The starting design is a 71-residue minibinder that lays two helices against a LytTR family transcriptional regulator, mostly across the target's strands and loops.

Target sequence: MKIKINVLEELDDIEVIIQAKEISSEVKNIERFISLYDVSFQVKKDQRNFTISPREVYYVDAVDHDVFIYTKDDVYETSYKLYQLEEMFSSLLLRVNKNTLVNIKKIDSFKSSLNGRMEAELKNKDKIVISRMYVSKLKEALKGEYR

Starting binder sequence: QDEEEEEEDEEDLAIMMQMLAEEARELLERFAAAGNGGGGAASRREIRRSMRRLMRRARFFFRRLERFLRR

Here is the predicted structure of the unmutated complex.
Amino acid sequence: MKIKINVLEELDDIEVIIQAKEISSEVKNIERFISLYDVSFQVKKDQRNFTISPREVYYVDAVDHDVFIYTKDDVYETSYKLYQLEEMFSSLLLRVNKNTLVNIKKIDSFKSSLNGRMEAELKNKDKIVISRMYVSKLKEALKGEYR
Amino acid sequence: QDEEEEEEDEEDLAIMMQMLAEEARELLERFAAAGNGGGGAASRREIRRSMRRLMRRARFFFRRLERFLRR
Repeated sequence: MKIKINVLEELDDIEVIIQAKEISSEVKNIERFISLYDVSFQVKKDQRNFTISPREVYYVDAVDHDVFIYTKDDVYETSYKLYQLEEMFSSLLLRVNKNTLVNIKKIDSFKSSLNGRMEAELKNKDKIVISRMYVSKLKEALKGEYR
Repeated sequence: QDEEEEEEDEEDLAIMMQMLAEEARELLERFAAAGNGGGGAASRREIRRSMRRLMRRARFFFRRLERFLRR
């Protein structure tokens, strides 16, 4: 993949042009990732509101009515439900069990575990269990990332 | 959603518990190494960061376990 940067003074904002022989899954993944560049959403920590990018998210855990957003070093809460975040950020966050979404770009390594499950280690060293039902979907998503 | 989900939750929780135990063991080993004269300010900062992360993950795990037991 080649990257060219052209400075055109008449432009009001960044333009991204993807040139390829065909629209492949790789092209679609790049498009989706770029489309998240300007997106942010509101989270809370210690009764303060913050705005973060979905690209900062490592994983999301839900328990009861609380939804926790884990970044590299911090934990935030959000009023979004797990399914809403899954829909909003489907190009980045993948469900790996009924309570957890993971950012596939933040997975460092993974291995098989008991009873058809997998264990993933994230780049911040946190470890996540991937439930049996979700292993196939994760493997499909990772084929695009670890070829 | 009923029987399979509860079964997967229990097995997932067991794996999470084993993960947390392993992380705690690794942290204790690093703490022991730092106490034997191998620790500097950077090593202590890393240990504190790892401890805080472990505590957050453990708190989440116990909340999930409590929810599972309440079902």

On binder helix 1, E11 and D12 form salt bridges with target R117, while I15 and M19 pack around target E119 and V129. On helix 2, F60 rests on target residues 61 to 63, and arginines reach the target's D64, D66 and D126. All structures and binding changes here are computed by a predictive model, with nothing measured at the bench. Each variant is built on, and compared with, the best design so far, called the template.

## Variant 1: D12→L and R49→H

Binder D12 pairs with target R117, hydrogen-bonds to S131 and packs on V129, while binder R49 only grazes target D73. Together, the replacements reduce predicted affinity and are dropped. The model cannot place this variant reliably. Leucine cannot make D12's polar bonds, a plausible cost, although neither replacement is tested alone.

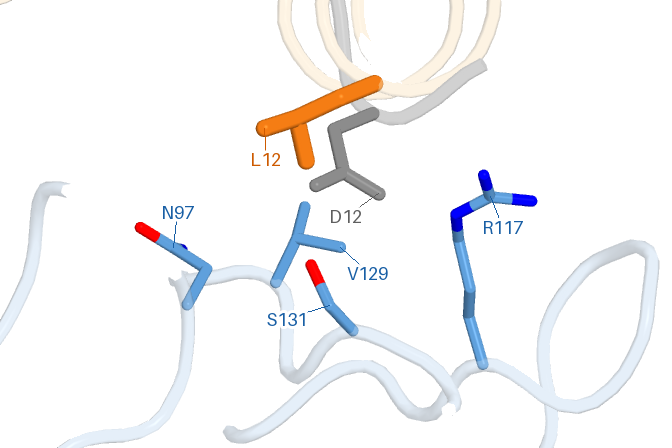
D12→L near target R117, V129 and S131, with the old side chain gray, the new one orange and target residues blue. Only one of the repeated predictions is pictured each time, with dashes for its possible hydrogen bonds; the text follows the consensus of the predictions, so the two can differ.

## Variant 2: E8→D

E8, on binder helix 1, packs against target M133. The variant is predicted to bind about as well as the template, which stays. D8 forms salt bridges with target R117 and R132 and a backbone hydrogen bond to R117. These may simply offset the lost packing.

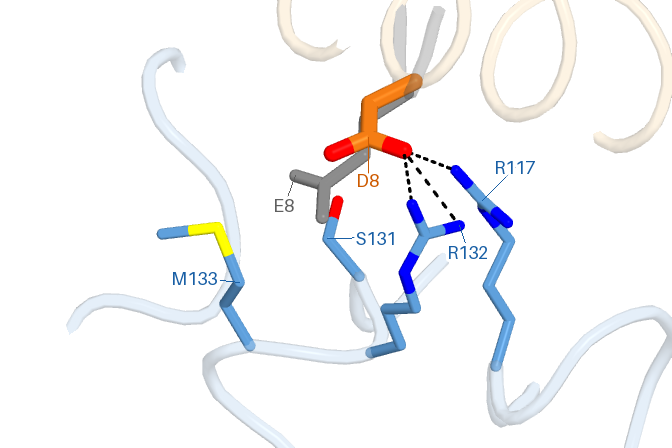
E8→D near target R117, R132 and M133.

## Variant 3: R56→H

R56, on binder helix 2, packs on target V75 and hydrogen-bonds to the backbone of D73. Predicted binding under R56→H is improved, and this becomes the template. H56 keeps the V75 contact, adds packing on target F68 and hydrogen-bonds to Y70. A compact ring probably suits this aromatic patch better than a long, charged chain.

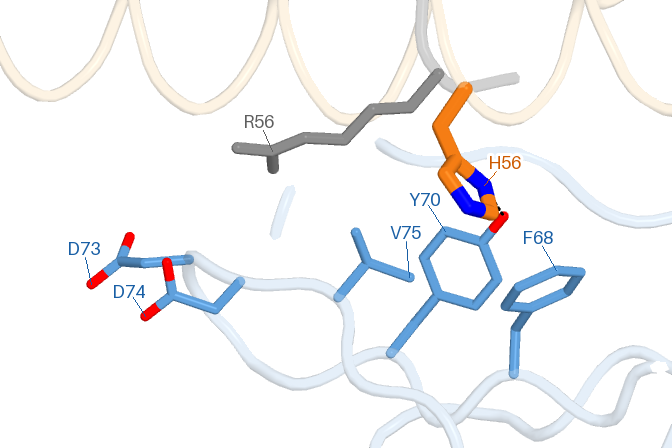
R56→H near target F68, Y70, D73 and V75.

## Variant 4: E11→L and R57→P

Binder E11 hydrogen-bonds to target N115 and pairs with R117. Binder R57 packs on target Y70 and bonds to the backbone of K127. In the model, the variant performs far worse than the template and is discarded. No dependable pose emerges. Both replacements remove polar groups, and proline probably disrupts helix 2, but their effects cannot be separated.

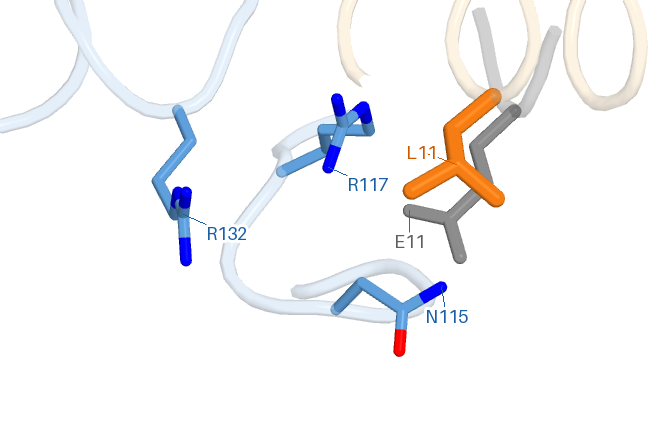
E11→L near target N115, R117 and R132.

## Variant 5: Q1→A

Q1, at the binder's N-terminus, just brushes target Y83. The replacement is neutral with respect to predicted affinity and is not kept. A1 makes no lasting contact, which suggests that this end contributes little.

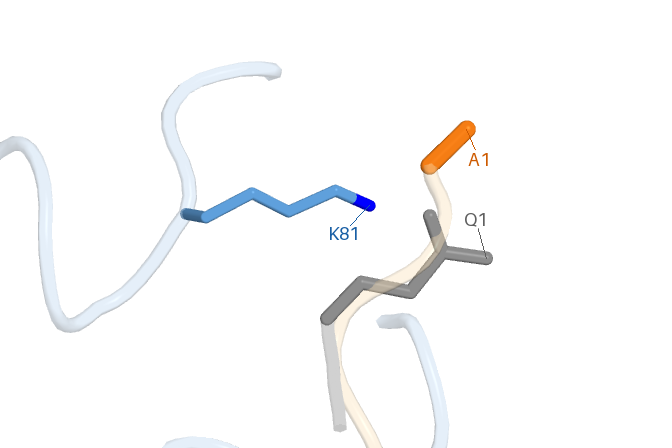
Q1→A near target K81, with the old binder superimposed on the new pose.

## Variant 6: E23→S and E26→K

On binder helix 1, E23 packs on target D126 and K127 and bonds to the K127 backbone, but brings its negative charge close to that of D126. Binder E26 forms a salt bridge with K127. The variant is expected to bind about as avidly as the template, which is retained. S23 loses touch with the target, and K26 puts a positive charge beside K127. Relief of one repulsion may balance the new one and the lost contacts.

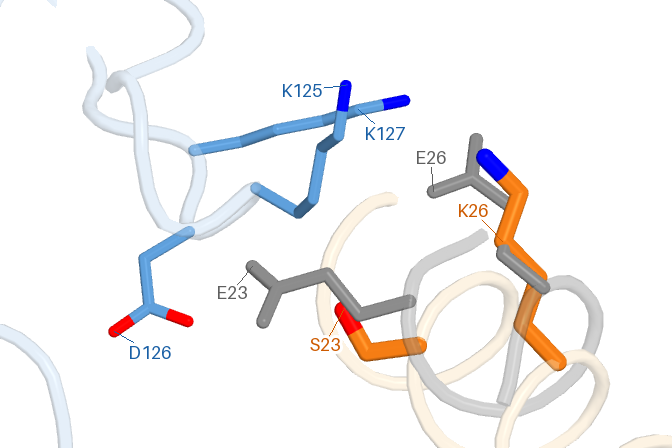
E23→S and E26→K near target K125, D126 and K127.

## Variant 7: M19→L

M19, on binder helix 1, packs against target E119, K127, I128 and V129. Modelled binding improves, and L19 joins the template. Leucine touches the same residues, so the contacts alone do not explain the gain. Its less flexible, branched side chain may fit this surface at a lower entropic cost.

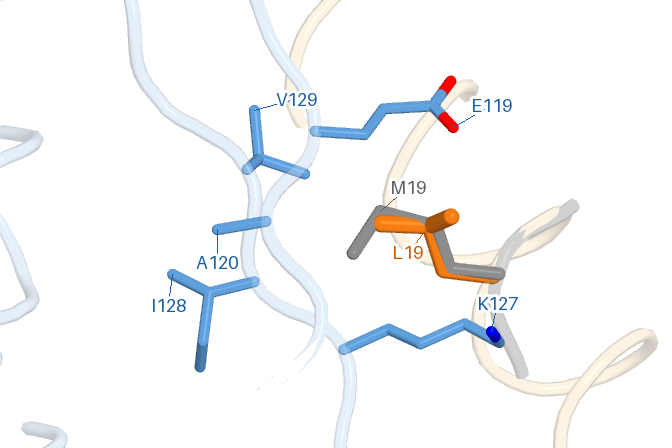
M19→L near target E119, K127, I128 and V129.

## Variant 8: E5→A and R63→Y

Binder E5 has no persistent contact in this template, while R63, on helix 2, forms salt bridges with target D64 and D66. The variant's computed performance is on par with the template, so neither replacement is kept. A5 stays clear of the target, and Y63 packs on target V63 and D64 and hydrogen-bonds to D64. These contacts may make up for the salt bridges.

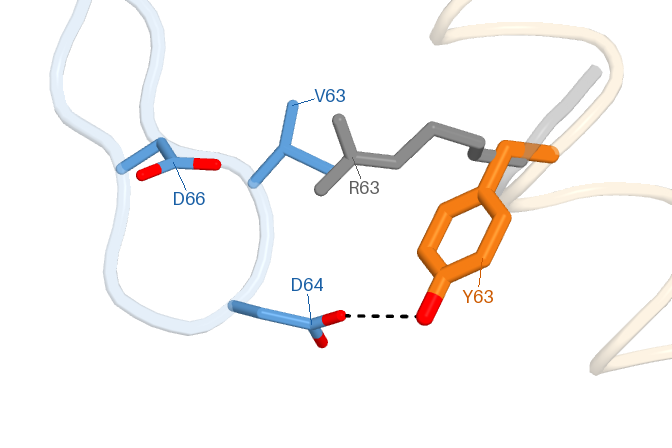
R63→Y near target V63, D64 and D66.

## Variant 9: N36→A

N36, at the far end of binder helix 1, does not engage the target. The replacement leaves predicted affinity essentially unchanged, and the template stands. A36 makes no stable contact either, consistent with a position outside the interface.

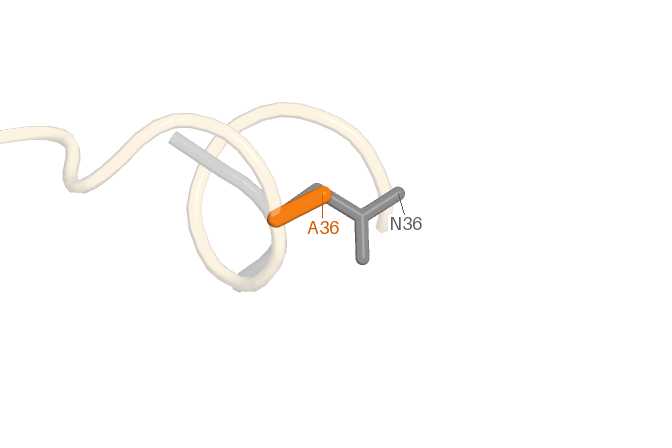
N36→A, with no target residue near enough to be drawn.

## Variant 10: R53→I

R53, on binder helix 2, forms a salt bridge with target D126, hydrogen-bonds to the backbones of K72, D73 and N124, and packs on Y70. The variant is predicted to bind less avidly than the template and is set aside. I53 packs on target Y70 and residues 73 to 75 but makes none of the polar bonds. Arginine's ability to tie two target loops together appears to be worth more than this packing.

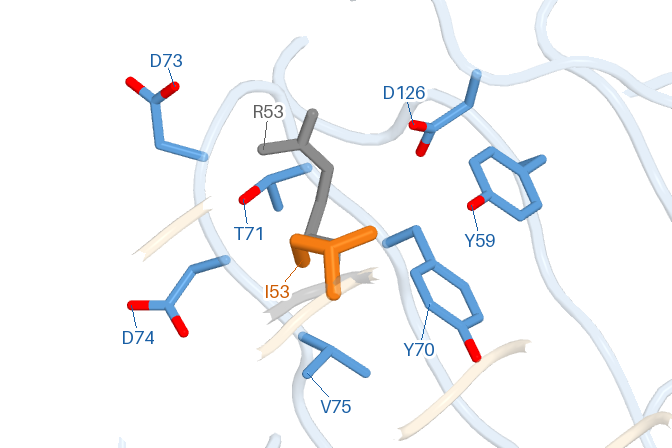
R53→I near target Y70, D73, V75 and D126.

## Variant 11: E23→F

Binder E23 again starts against target D126 and K127, bonded to the K127 backbone. Predicted binding under E23→F is impaired, so the template is unchanged. F23 hardly reaches D126 and loses K127. Serine gave up these contacts without a net penalty, albeit alongside E26→K, so the bulky ring may itself be a poor match for this charged edge.

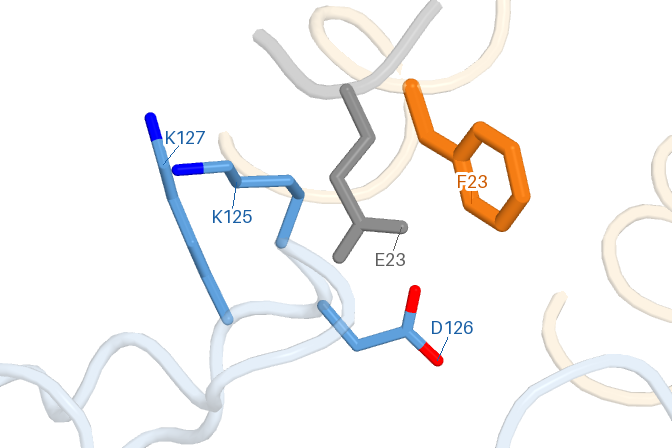
E23→F near target K125, D126 and K127.

## Variant 12: R53→T

This replacement also removes binder R53, which links target D126 to the backbones of K72, D73 and N124. The variant performs far worse than the template in the prediction and is dropped. T53 only packs on target D74. Threonine is polar, but apparently too short to span the loops, and it lacks isoleucine's broader packing.

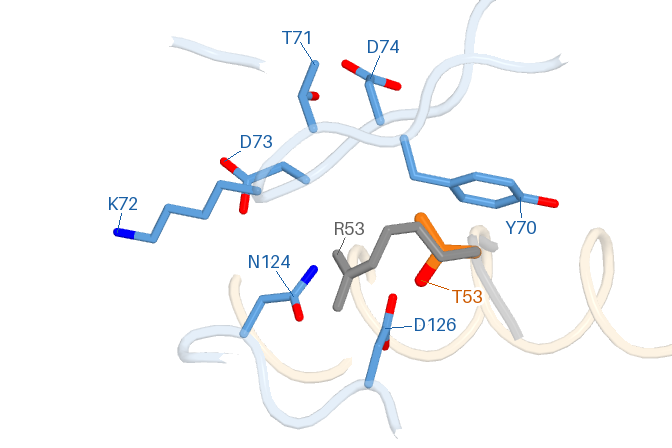
R53→T near target K72, D73, D74, N124 and D126.

## Variant 13: H56→Y

Binder H56 packs on target F68 and V75 and hydrogen-bonds to Y70. The replacement is predicted to be neutral for affinity, and histidine stays. Y56 packs on the same residues, Y70 included, without the hydrogen bond. This suggests that a ring against the patch matters more than that particular bond.

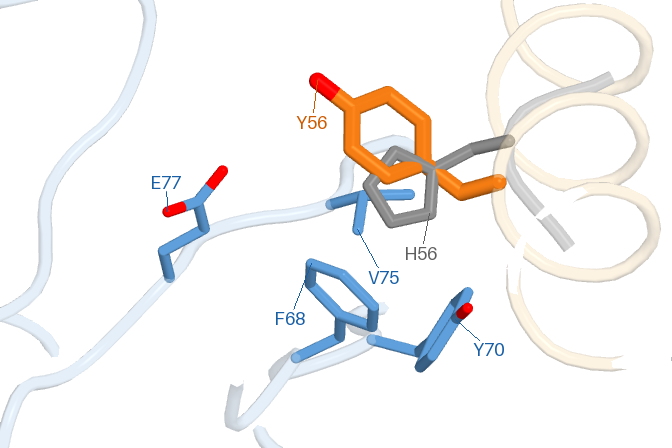
H56→Y near target F68, Y70 and V75.

## Variant 14: Q18→R and E23→V

Q18, on binder helix 1, has no regular target partner, and binder E23 still lies against target K127 and the like-charged D126. The variant is expected to bind more avidly and becomes the template. R18 forms a salt bridge with target E119, while V23 packs on K127 without repelling D126. Binder E22 also gains a salt bridge with K127. Better charge matching is a likely reason, though neither replacement can be credited alone.

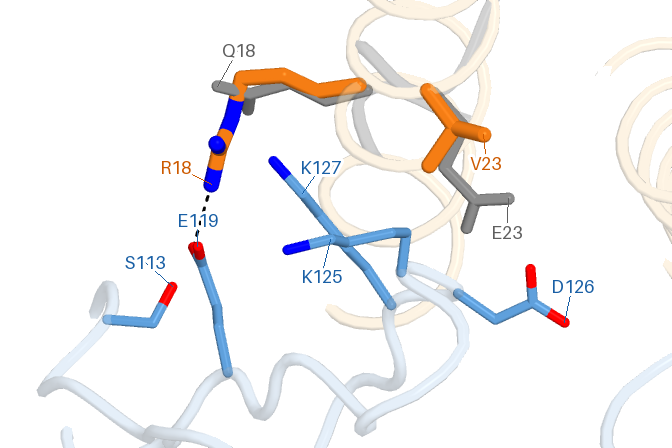
Q18→R and E23→V near target E119, D126 and K127.

## Variant 15: M16→E and F60→V

Binder M16, on helix 1, now makes only glancing contact with target V129, and F60, on helix 2, packs on target V63 and F68. Computed binding is improved, and both replacements are carried forward. V60 keeps phenylalanine's partners, while E16 sits near the like-charged target D61, which by itself would not explain a gain. Elsewhere, binder R64 gains a salt bridge with D61, and binder E8 one with target R117. The smaller valine may let the helices settle differently, but the replacements are not tested separately.

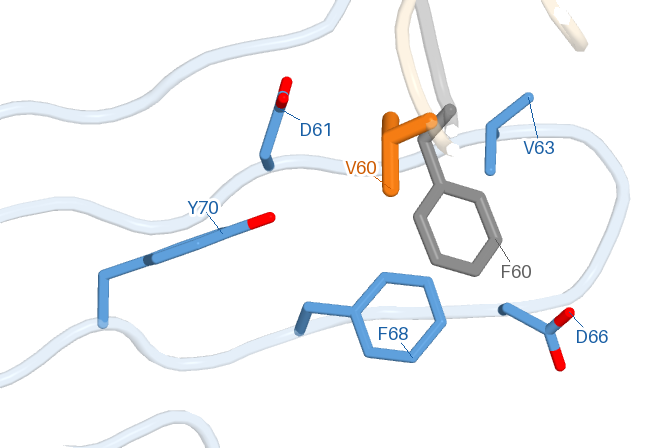
F60→V near target D61, V63 and F68.

## Variant 16: L19→F and R53→A

Binder L19 packs on target E119 and residues 127 to 129, while binder R53 pairs with target D126 and bonds to the K72 and N124 backbones. The modelled variant performs worse than the template and is not kept. F19 retains leucine's partners, but A53 touches only target D74, and helix 1 loses contacts with target R117. Losing R53 is the likelier cause, given variants 10 and 12, though F19 may contribute.

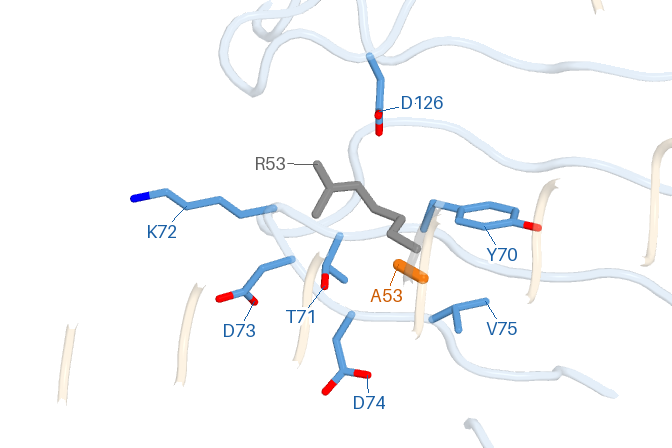
R53→A near target Y70, K72, D74 and D126.

## Variant 17: A24→G and R64→K

Binder A24 makes no sustained target contact. R64, on helix 2, pairs with target D61, bonds to the A62 backbone and packs on V63 and N99. The replacements are neutral for predicted affinity, and the template stays. G24 remains out of contact, while K64 keeps the D61 salt bridge and V63 packing, which may be enough here.

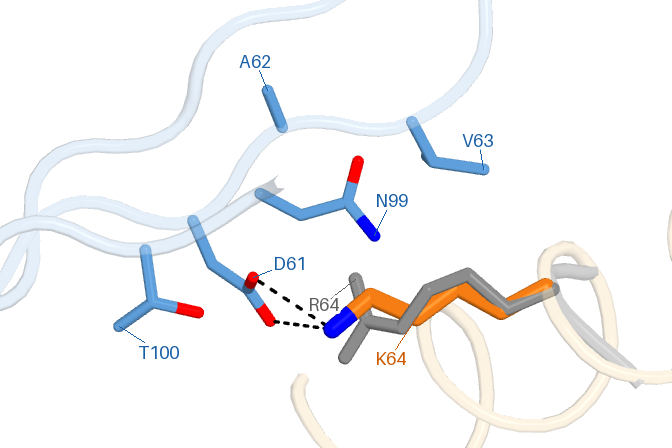
R64→K near target D61, A62, V63 and N99.

## The final design

The best design is variant 15, which carries M16→E, Q18→R, M19→L, E23→V, R56→H and F60→V. It is predicted to bind far better than the starting design, with a confidently modelled interface, although the R18 salt bridge does not persist in the final model.

Final binder sequence: QDEEEEEEDEEDLAIEMRLLAEVARELLERFAAAGNGGGGAASRREIRRSMRRLMHRARVFFRRLERFLRR

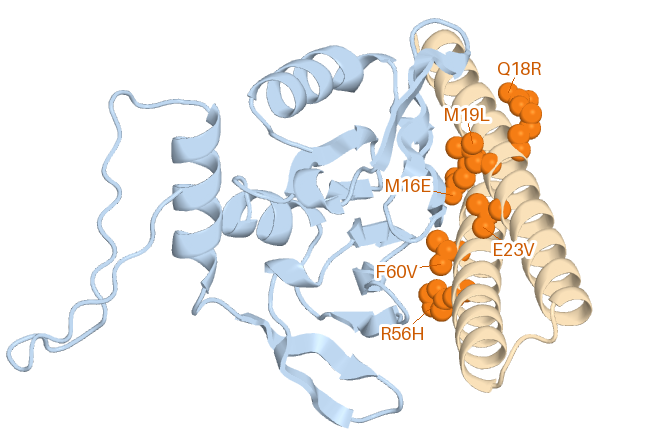
The final complex, with the target pale blue, the binder pale orange and side chains that differ from the start as orange spheres.

## What this target wants from a binder

On binder helix 1, the predictions favor acidic residues at 8, 11 and 12 facing target R117, although 11 and 12 were changed only in pairs with other positions. Aliphatic side chains at 15 and 19 cover the strands around target E119 and V129, with leucine preferred to methionine at 19. Beside target K127, the favored design has glutamates at 22 and 26 and a small valine at 23.

On helix 2, the clearest preference is for arginine at 53, reaching target D126 and the nearby loop backbones. Position 56 favors a ring, histidine or tyrosine, against target F68, Y70 and V75, and valine suffices at 60. R57 bonds to the target's K127 backbone, and basic residues at 63, 64 and 67 meet target D61, D64 and D66, with tyrosine apparently tolerated at 63 and lysine at 64.

The predictions disfavor shorter, uncharged side chains at 53 and phenylalanine at 23. Less certainly, they also argue against leucine at 11 or 12 and proline within helix 2.